# Mutating an antibody Fv against a DUF1488 family protein

The target was a DUF1488 family protein from Derxia.

Target sequence: MERSGPLHEHWLWLRLRDASGKRVTYLIERETLIALEGAEFSDLDQAYERHTDRIETAARQRFDAAGHGDAIVLTLDDLDGIG

Starting Fv, numbered sequentially along each chain: VH: QVQLQQPGTDLVKPGASVKLSCKASGYDLTYSIIHWVKQRPGQGLEWIGNILYRLEVTNQNEKFKNKATLTVDKSSSTAYMHLSSLTSEDSAVYYCAIQEYYVLYWGQGTTLTVSS VL: DIVMTQSQKFMSTSVGDRVSVTCKASQNIRNKLAWYQQKPGQSPKALIYSATSRASGVPDRFTGSGSGTDFTLTISDVQSEDLTEYFCEQADGLRVTFGGGTKLEIK

All structures and binding effects here were predicted from modelled interfaces, and none was measured.

## Mutant 1

Heavy-chain Ile33 to Asp, Leu52 to Gln and Arg54 to Glu were combined with light-chain Lys32 to Glu. The starting design, the first incumbent, had no reliable pose from which to read contacts. Predicted binding was weaker. These mutations made the loops more acidic, but the mutant's placement was also uncertain, leaving the decline unexplained.

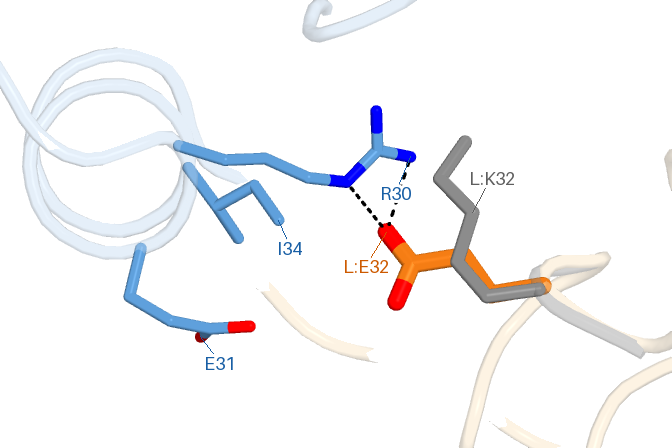
Light-chain Lys32 to Glu near target Arg30, Glu31 and Ile34, with the old binder overlaid on the new pose (old side chain gray, new orange, target residues blue). Throughout, dashed lines are the polar contacts of just the one model drawn; only those that persist from model to model count as bonds in the text.

## Mutant 2

The mutations were heavy-chain Leu55 to Met in CDR-H2 and Tyr102 to Asp in CDR-H3, neither old residue having assignable contacts. The calculation disfavored the pair. No dependable pose emerged to show why, and the starting design stayed.

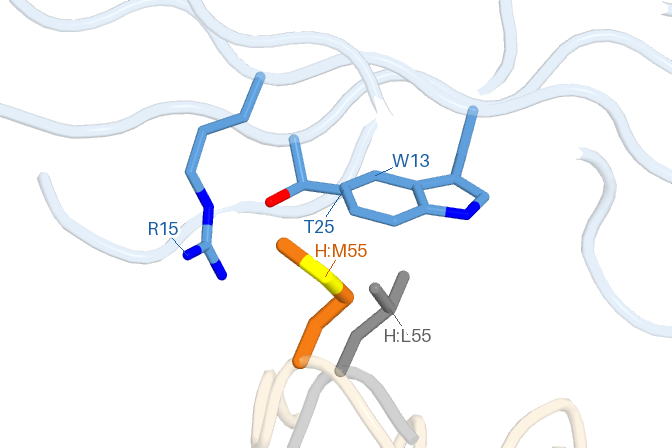
Heavy-chain Leu55 to Met, with target Trp13, Arg15 and Thr25.

## Mutant 3

CDR-H2 received heavy-chain Val57 to Ala and Asn59 to Leu, at positions whose contacts were still unknown. Predicted binding became much stronger, and this mutant became the incumbent.

A well-defined pose appeared, with heavy-chain Ala57 against target Thr25 and Ala71 and heavy-chain Leu59 against target Ala71. Between them, the backbone of heavy-chain Thr58 hydrogen-bonded to the backbone of target Gly69 and Ala71. The small alanine plausibly let the main chains approach while leucine supplied nonpolar cover, though their contributions were not separated.

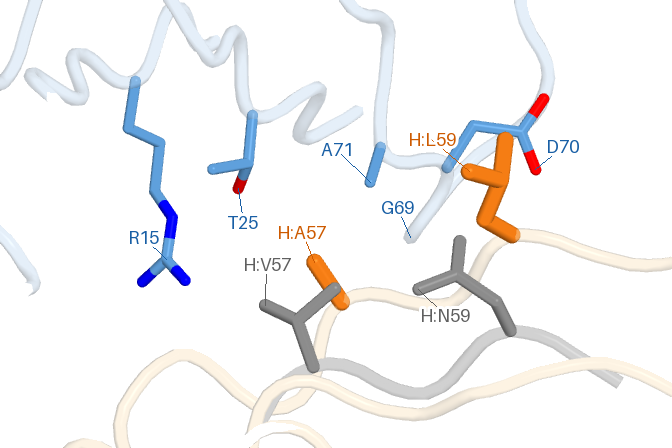
Heavy-chain Val57 to Ala and Asn59 to Leu, with target Thr25, Gly69, Asp70 and Ala71.

## Mutant 4

Heavy-chain Leu59 to Asn accompanied light-chain Ala91 to Asp. The leucine had rested on target Ala71, while the alanine had no consistent partner. The calculation strongly disfavored this mutant, and its pose was unresolved. A polar amide probably covered the target's methyl group poorly, although the added charge could also have hurt.

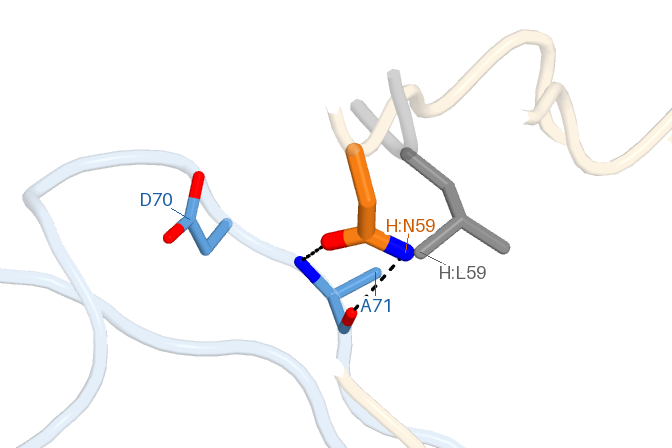
Heavy-chain Leu59 to Asn, with target Asp70 and Ala71.

## Mutant 5

This mutant carried heavy-chain Leu52 to Pro and Leu55 to Pro. The first leucine had touched target Leu7 and Leu27. The second had touched target Leu7 and Trp13 and made a backbone hydrogen bond to target Arg15.

Predicted binding was far weaker, with no trustworthy pose. Proline restricts the backbone and lacks leucine's reach, so both loop shape and hydrophobic packing may have suffered.

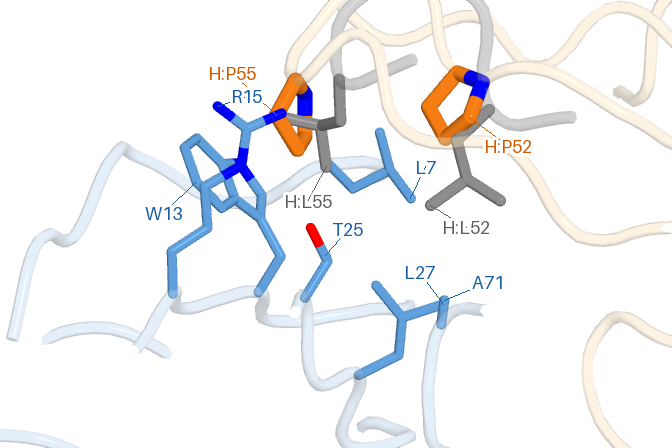
Heavy-chain Leu52 to Pro and Leu55 to Pro, with target Leu7, Trp13, Arg15 and Leu27.

## Mutant 6

Heavy-chain Ala57 to Val, Thr58 to Ile and Leu59 to Asn came with light-chain Asp92 to Lys. The heavy-chain stretch had lain against target Thr25 and Ala71 and paired with the backbone of target Gly69 and Ala71; the aspartate had no stable contact.

The set was heavily disfavored by the calculation and could not be placed reliably. Undoing both mutations of mutant 3 was a likely cause.

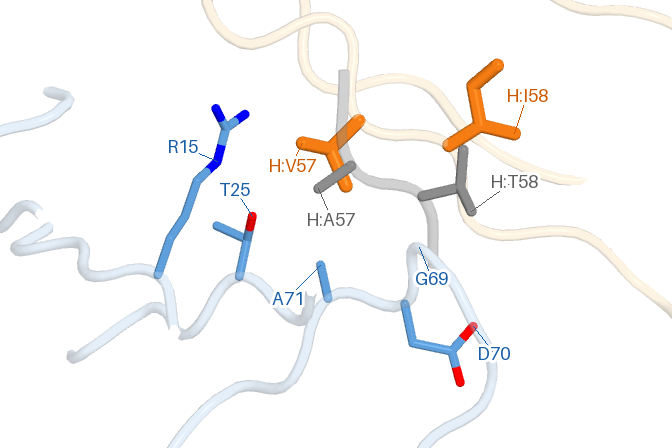
Heavy-chain Ala57 to Val and Thr58 to Ile, with target Thr25, Gly69 and Ala71.

## Mutant 7

Heavy-chain Arg54 to Gln, Tyr102 to His and Leu104 to Phe were joined by light-chain Gly93 to Leu. The arginine had grazed target Ser4, Pro6 and Trp13, and the tyrosine had hydrogen-bonded to target Glu29. The leucine had no lasting contact, and the glycine had only brushed target Val73.

Predicted binding was stronger, making this the incumbent. None of the new heavy-chain residues held a contact, but light-chain Leu93 settled on target Val73, which light-chain Leu94 ceased to touch. Nonpolar cover for that strand valine may have helped, though no mutation could be credited alone.

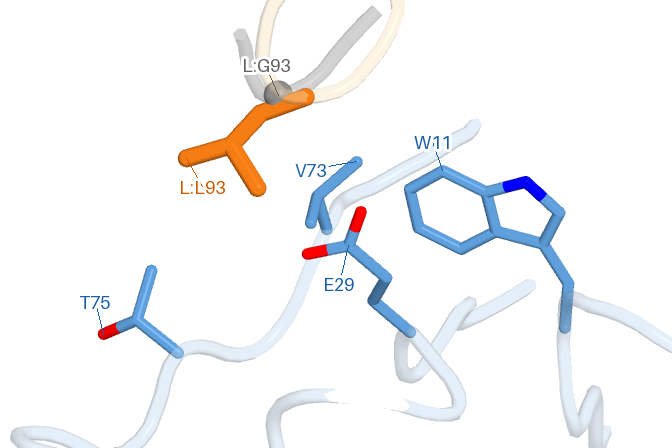
Light-chain Gly93 to Leu, with target Trp11, Glu29, Val73 and Thr75.

## Mutant 8

The mutations were heavy-chain Leu52 to Ser, Gln54 to Tyr and Tyr101 to Met, plus light-chain Leu94 to Ile. Heavy-chain Leu52 had met target Leu7 and Leu27, the glutamine had no regular partner, and the tyrosine had leaned on target His10. Light-chain Leu94 had lain against target Trp11.

Predicted binding weakened sharply, and the pose became uncertain. Altering several packing residues together probably spoiled the fit, with serine especially ill-suited to the target's leucines.

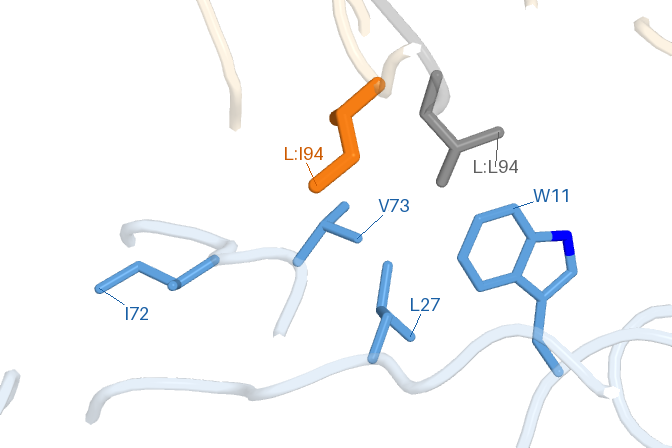
Light-chain Leu94 to Ile, overlaid on the incumbent's pose, with target Trp11, Leu27 and Val73.

## Mutant 9

Heavy-chain Tyr31 to Phe was paired with heavy-chain Leu52 to Asn. The tyrosine had skimmed target Ser4 through Leu7, and the leucine had contacted target Leu7 and Leu27. The calculation went strongly against the pair, giving no firm pose. Putting an amide in a hydrophobic patch seemed a likelier cause than removing a peripheral hydroxyl.

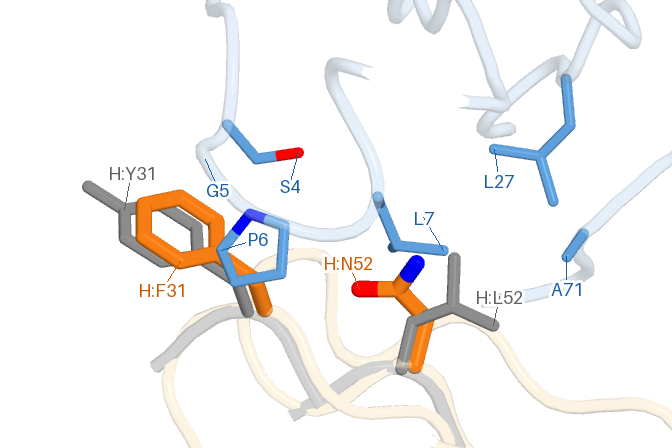
Heavy-chain Tyr31 to Phe and Leu52 to Asn, overlaid on the incumbent's pose, with target Ser4, Pro6, Leu7 and Leu27.

## Mutant 10

Heavy-chain Glu56 to Pro, Thr58 to Ser and Tyr101 to Arg came with light-chain Leu93 to Ile. The glutamate's backbone had hydrogen-bonded to target Arg23, and the threonine's to target Gly69 and Ala71. The tyrosine had touched target His10, and the leucine target Val73.

Predicted binding was much weaker, and no pose was secure. Proline may have distorted CDR-H2, but losing the aromatic ring beside the target histidine could also have mattered.

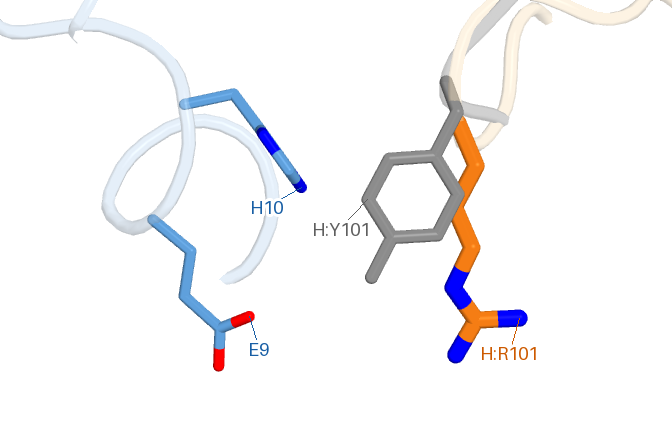
Heavy-chain Tyr101 to Arg, overlaid on the incumbent's pose, with target Glu9 and His10.

## Mutant 11

Heavy-chain Tyr31 to Phe was combined with heavy-chain Leu55 to Arg. The tyrosine had lightly touched target Ser4 through Leu7. The leucine had nestled against target Trp13 and Arg15, its backbone bonding to the latter.

The calculation strongly disfavored the mutant and left its placement unsettled. A positive charge beside target Arg15 may have been repelled, though the phenylalanine, shared with mutant 9, remained a suspect.

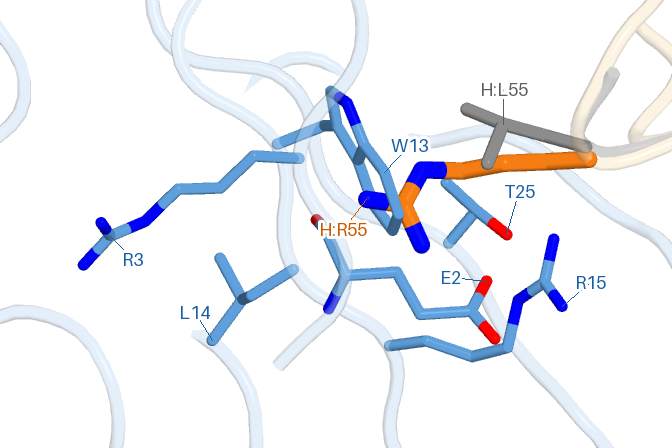
Heavy-chain Leu55 to Arg, overlaid on the incumbent's pose, with target Trp13, Arg15 and Thr25.

## Mutant 12

Heavy-chain Glu100 to Tyr and light-chain Ala91 to Tyr replaced CDR3 residues that had no persistent target contact. The calculation favored this mutant, and it took over as incumbent. Neither tyrosine engaged the target consistently, and light-chain Arg30 lost its salt bridge to target Glu31. The contacts did not explain the gain.

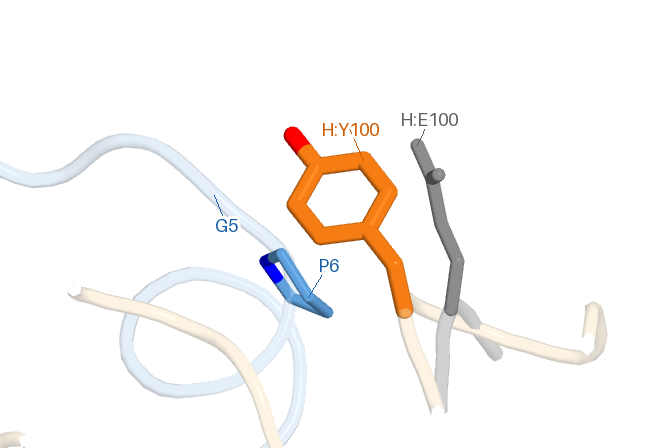
Heavy-chain Glu100 to Tyr, with target Gly5 and Pro6.

## Mutant 13

Heavy-chain Tyr100 to Asp went with light-chain Ala55 to Gln, again at positions lacking regular contacts. Predicted binding was essentially unchanged, so the incumbent stayed.

Neither new residue found a steady partner. Elsewhere, light-chain Arg30 formed a salt bridge with target Glu31, and light-chain Lys32 with target Glu29 and Glu31. These apparently added little, perhaps because exposed charges are already well solvated.

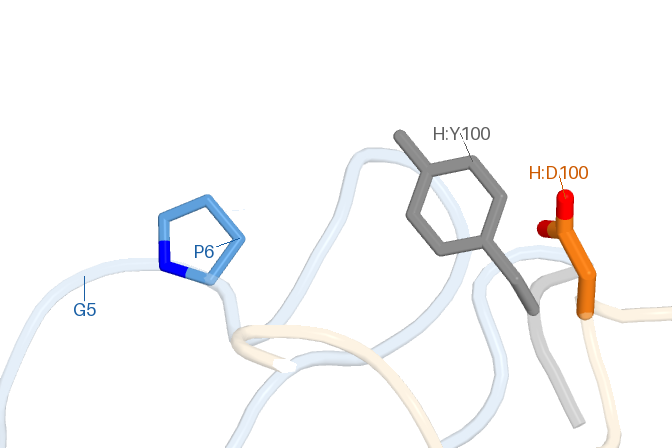
Heavy-chain Tyr100 to Asp, with target Gly5 and Pro6.

## Mutant 14

Heavy-chain Leu52 to Ile and light-chain Leu94 to Phe altered residues that had rested on target Leu27 and Trp11, respectively. Predicted binding came out weaker.

The isoleucine touched target Leu7 and Leu27, and the phenylalanine spread across target Trp11, Leu27 and Val73. The broader contact did not account for the decline; branching near the backbone or the ring's bulk may have strained the fit.

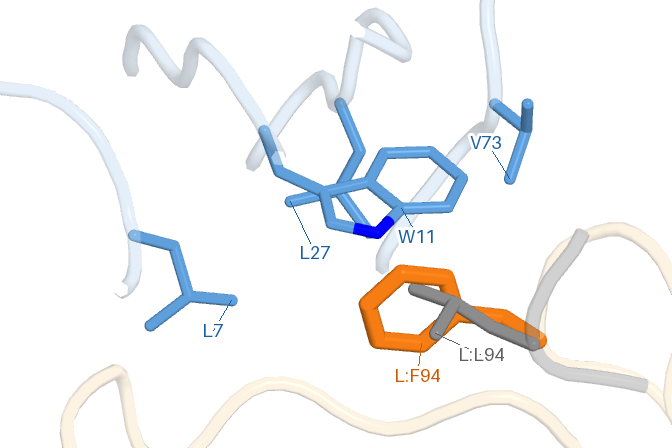
Light-chain Leu94 to Phe, with target Leu7, Trp11, Leu27 and Val73.

## Mutant 15

The mutations were heavy-chain Leu55 to Ile and Ala57 to Val. The leucine had contacted target Leu7, Trp13 and Arg15, and the alanine target Thr25 and Ala71. The pair was disfavored by the calculation.

The valine kept alanine's partners. The isoleucine retained the backbone bond to target Arg15 but no longer packed against that residue, and heavy-chain Thr58 lost its backbone bonds to target Gly69 and Ala71. Heavy-chain Leu52 gained contact with target Leu7, while light-chain Arg30 and Lys32 gained salt bridges to target Glu31 and Glu29, respectively. The β-branched residues may have pushed the main chains apart, outweighing those additions.

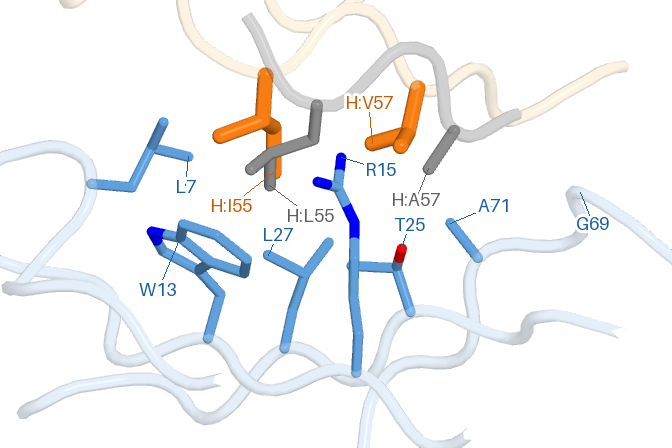
Heavy-chain Leu55 to Ile and Ala57 to Val, with target Trp13, Arg15, Thr25, Gly69 and Ala71.

## Mutant 16

Heavy-chain Leu52 to Val and Tyr100 to Ile were combined with light-chain Arg30 to Asn and Leu94 to Lys. The heavy-chain leucine had touched target Leu27, and the tyrosine had no fixed partner. The arginine had formed a salt bridge with target Glu29, and the light-chain leucine had packed against target Trp11.

Predicted binding was far weaker, without a credible pose. Shortening one hydrophobic side chain, replacing another with a charge and removing the salt bridge could all have contributed.

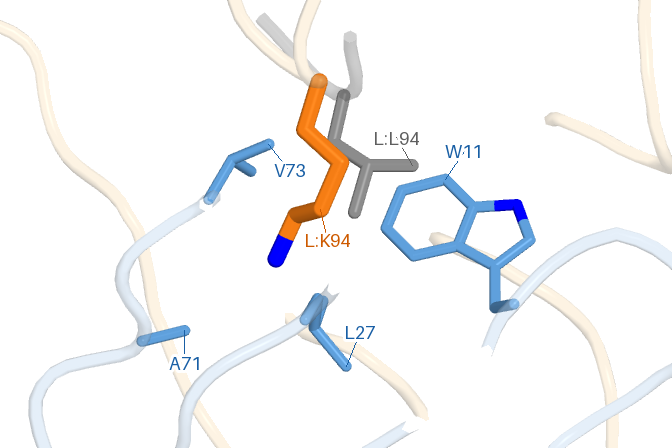
Light-chain Leu94 to Lys, with target Trp11, Leu27, Ala71 and Val73.

## What the predictions favored

Mutant 12 was the best design, with a confidently modelled interface and much stronger predicted binding than the start. It carried the mutations of mutants 3, 7 and 12.

Final Fv: VH: QVQLQQPGTDLVKPGASVKLSCKASGYDLTYSIIHWVKQRPGQGLEWIGNILYQLEATLQNEKFKNKATLTVDKSSSTAYMHLSSLTSEDSAVYYCAIQYYHVFYWGQGTTLTVSS VL: DIVMTQSQKFMSTSVGDRVSVTCKASQNIRNKLAWYQQKPGQSPKALIYSATSRASGVPDRFTGSGSGTDFTLTISDVQSEDLTEYFCEQYDLLRVTFGGGTKLEIK

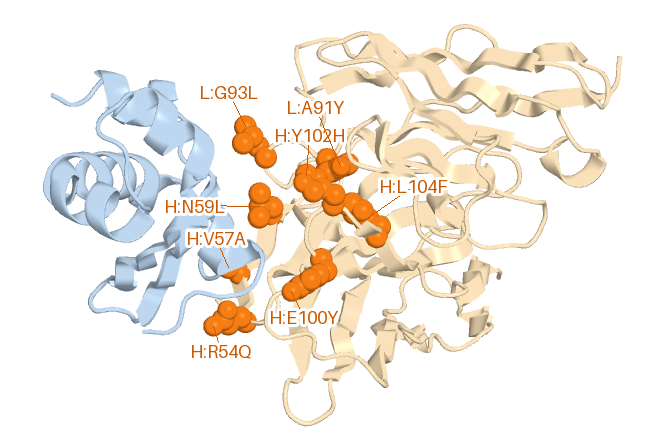
The final complex, with the target pale blue, the binder pale orange and side chains that differ from the start as orange spheres.

The predictions favored a close-fitting, largely nonpolar CDR-H2. Heavy-chain Leu52 covered target Leu27, and heavy-chain Leu55 met target Leu7, Trp13 and Arg15. A small heavy-chain Ala57 and a hydrophobic Leu59 sat at target Ala71, flanking the backbone bonds from heavy-chain Thr58 to target Gly69 and Ala71.

Around that core, light-chain Leu93 and Leu94 covered target Val73 and Trp11. Heavy-chain Tyr31 and Tyr101 supplied aromatic packing against target His8 and His10, and light-chain Arg30 offered a positive charge to target Glu29.

Because mutations always came in groups, these preferences remained inferences. The calculation disfavored mutants with proline in CDR-H2, or with polar, charged or β-branched replacements for the packing leucines. Extra salt bridges or broader contact did not by themselves signal stronger predicted binding, so the predictions favored preserving the leucines' shape and the backbone pairing first.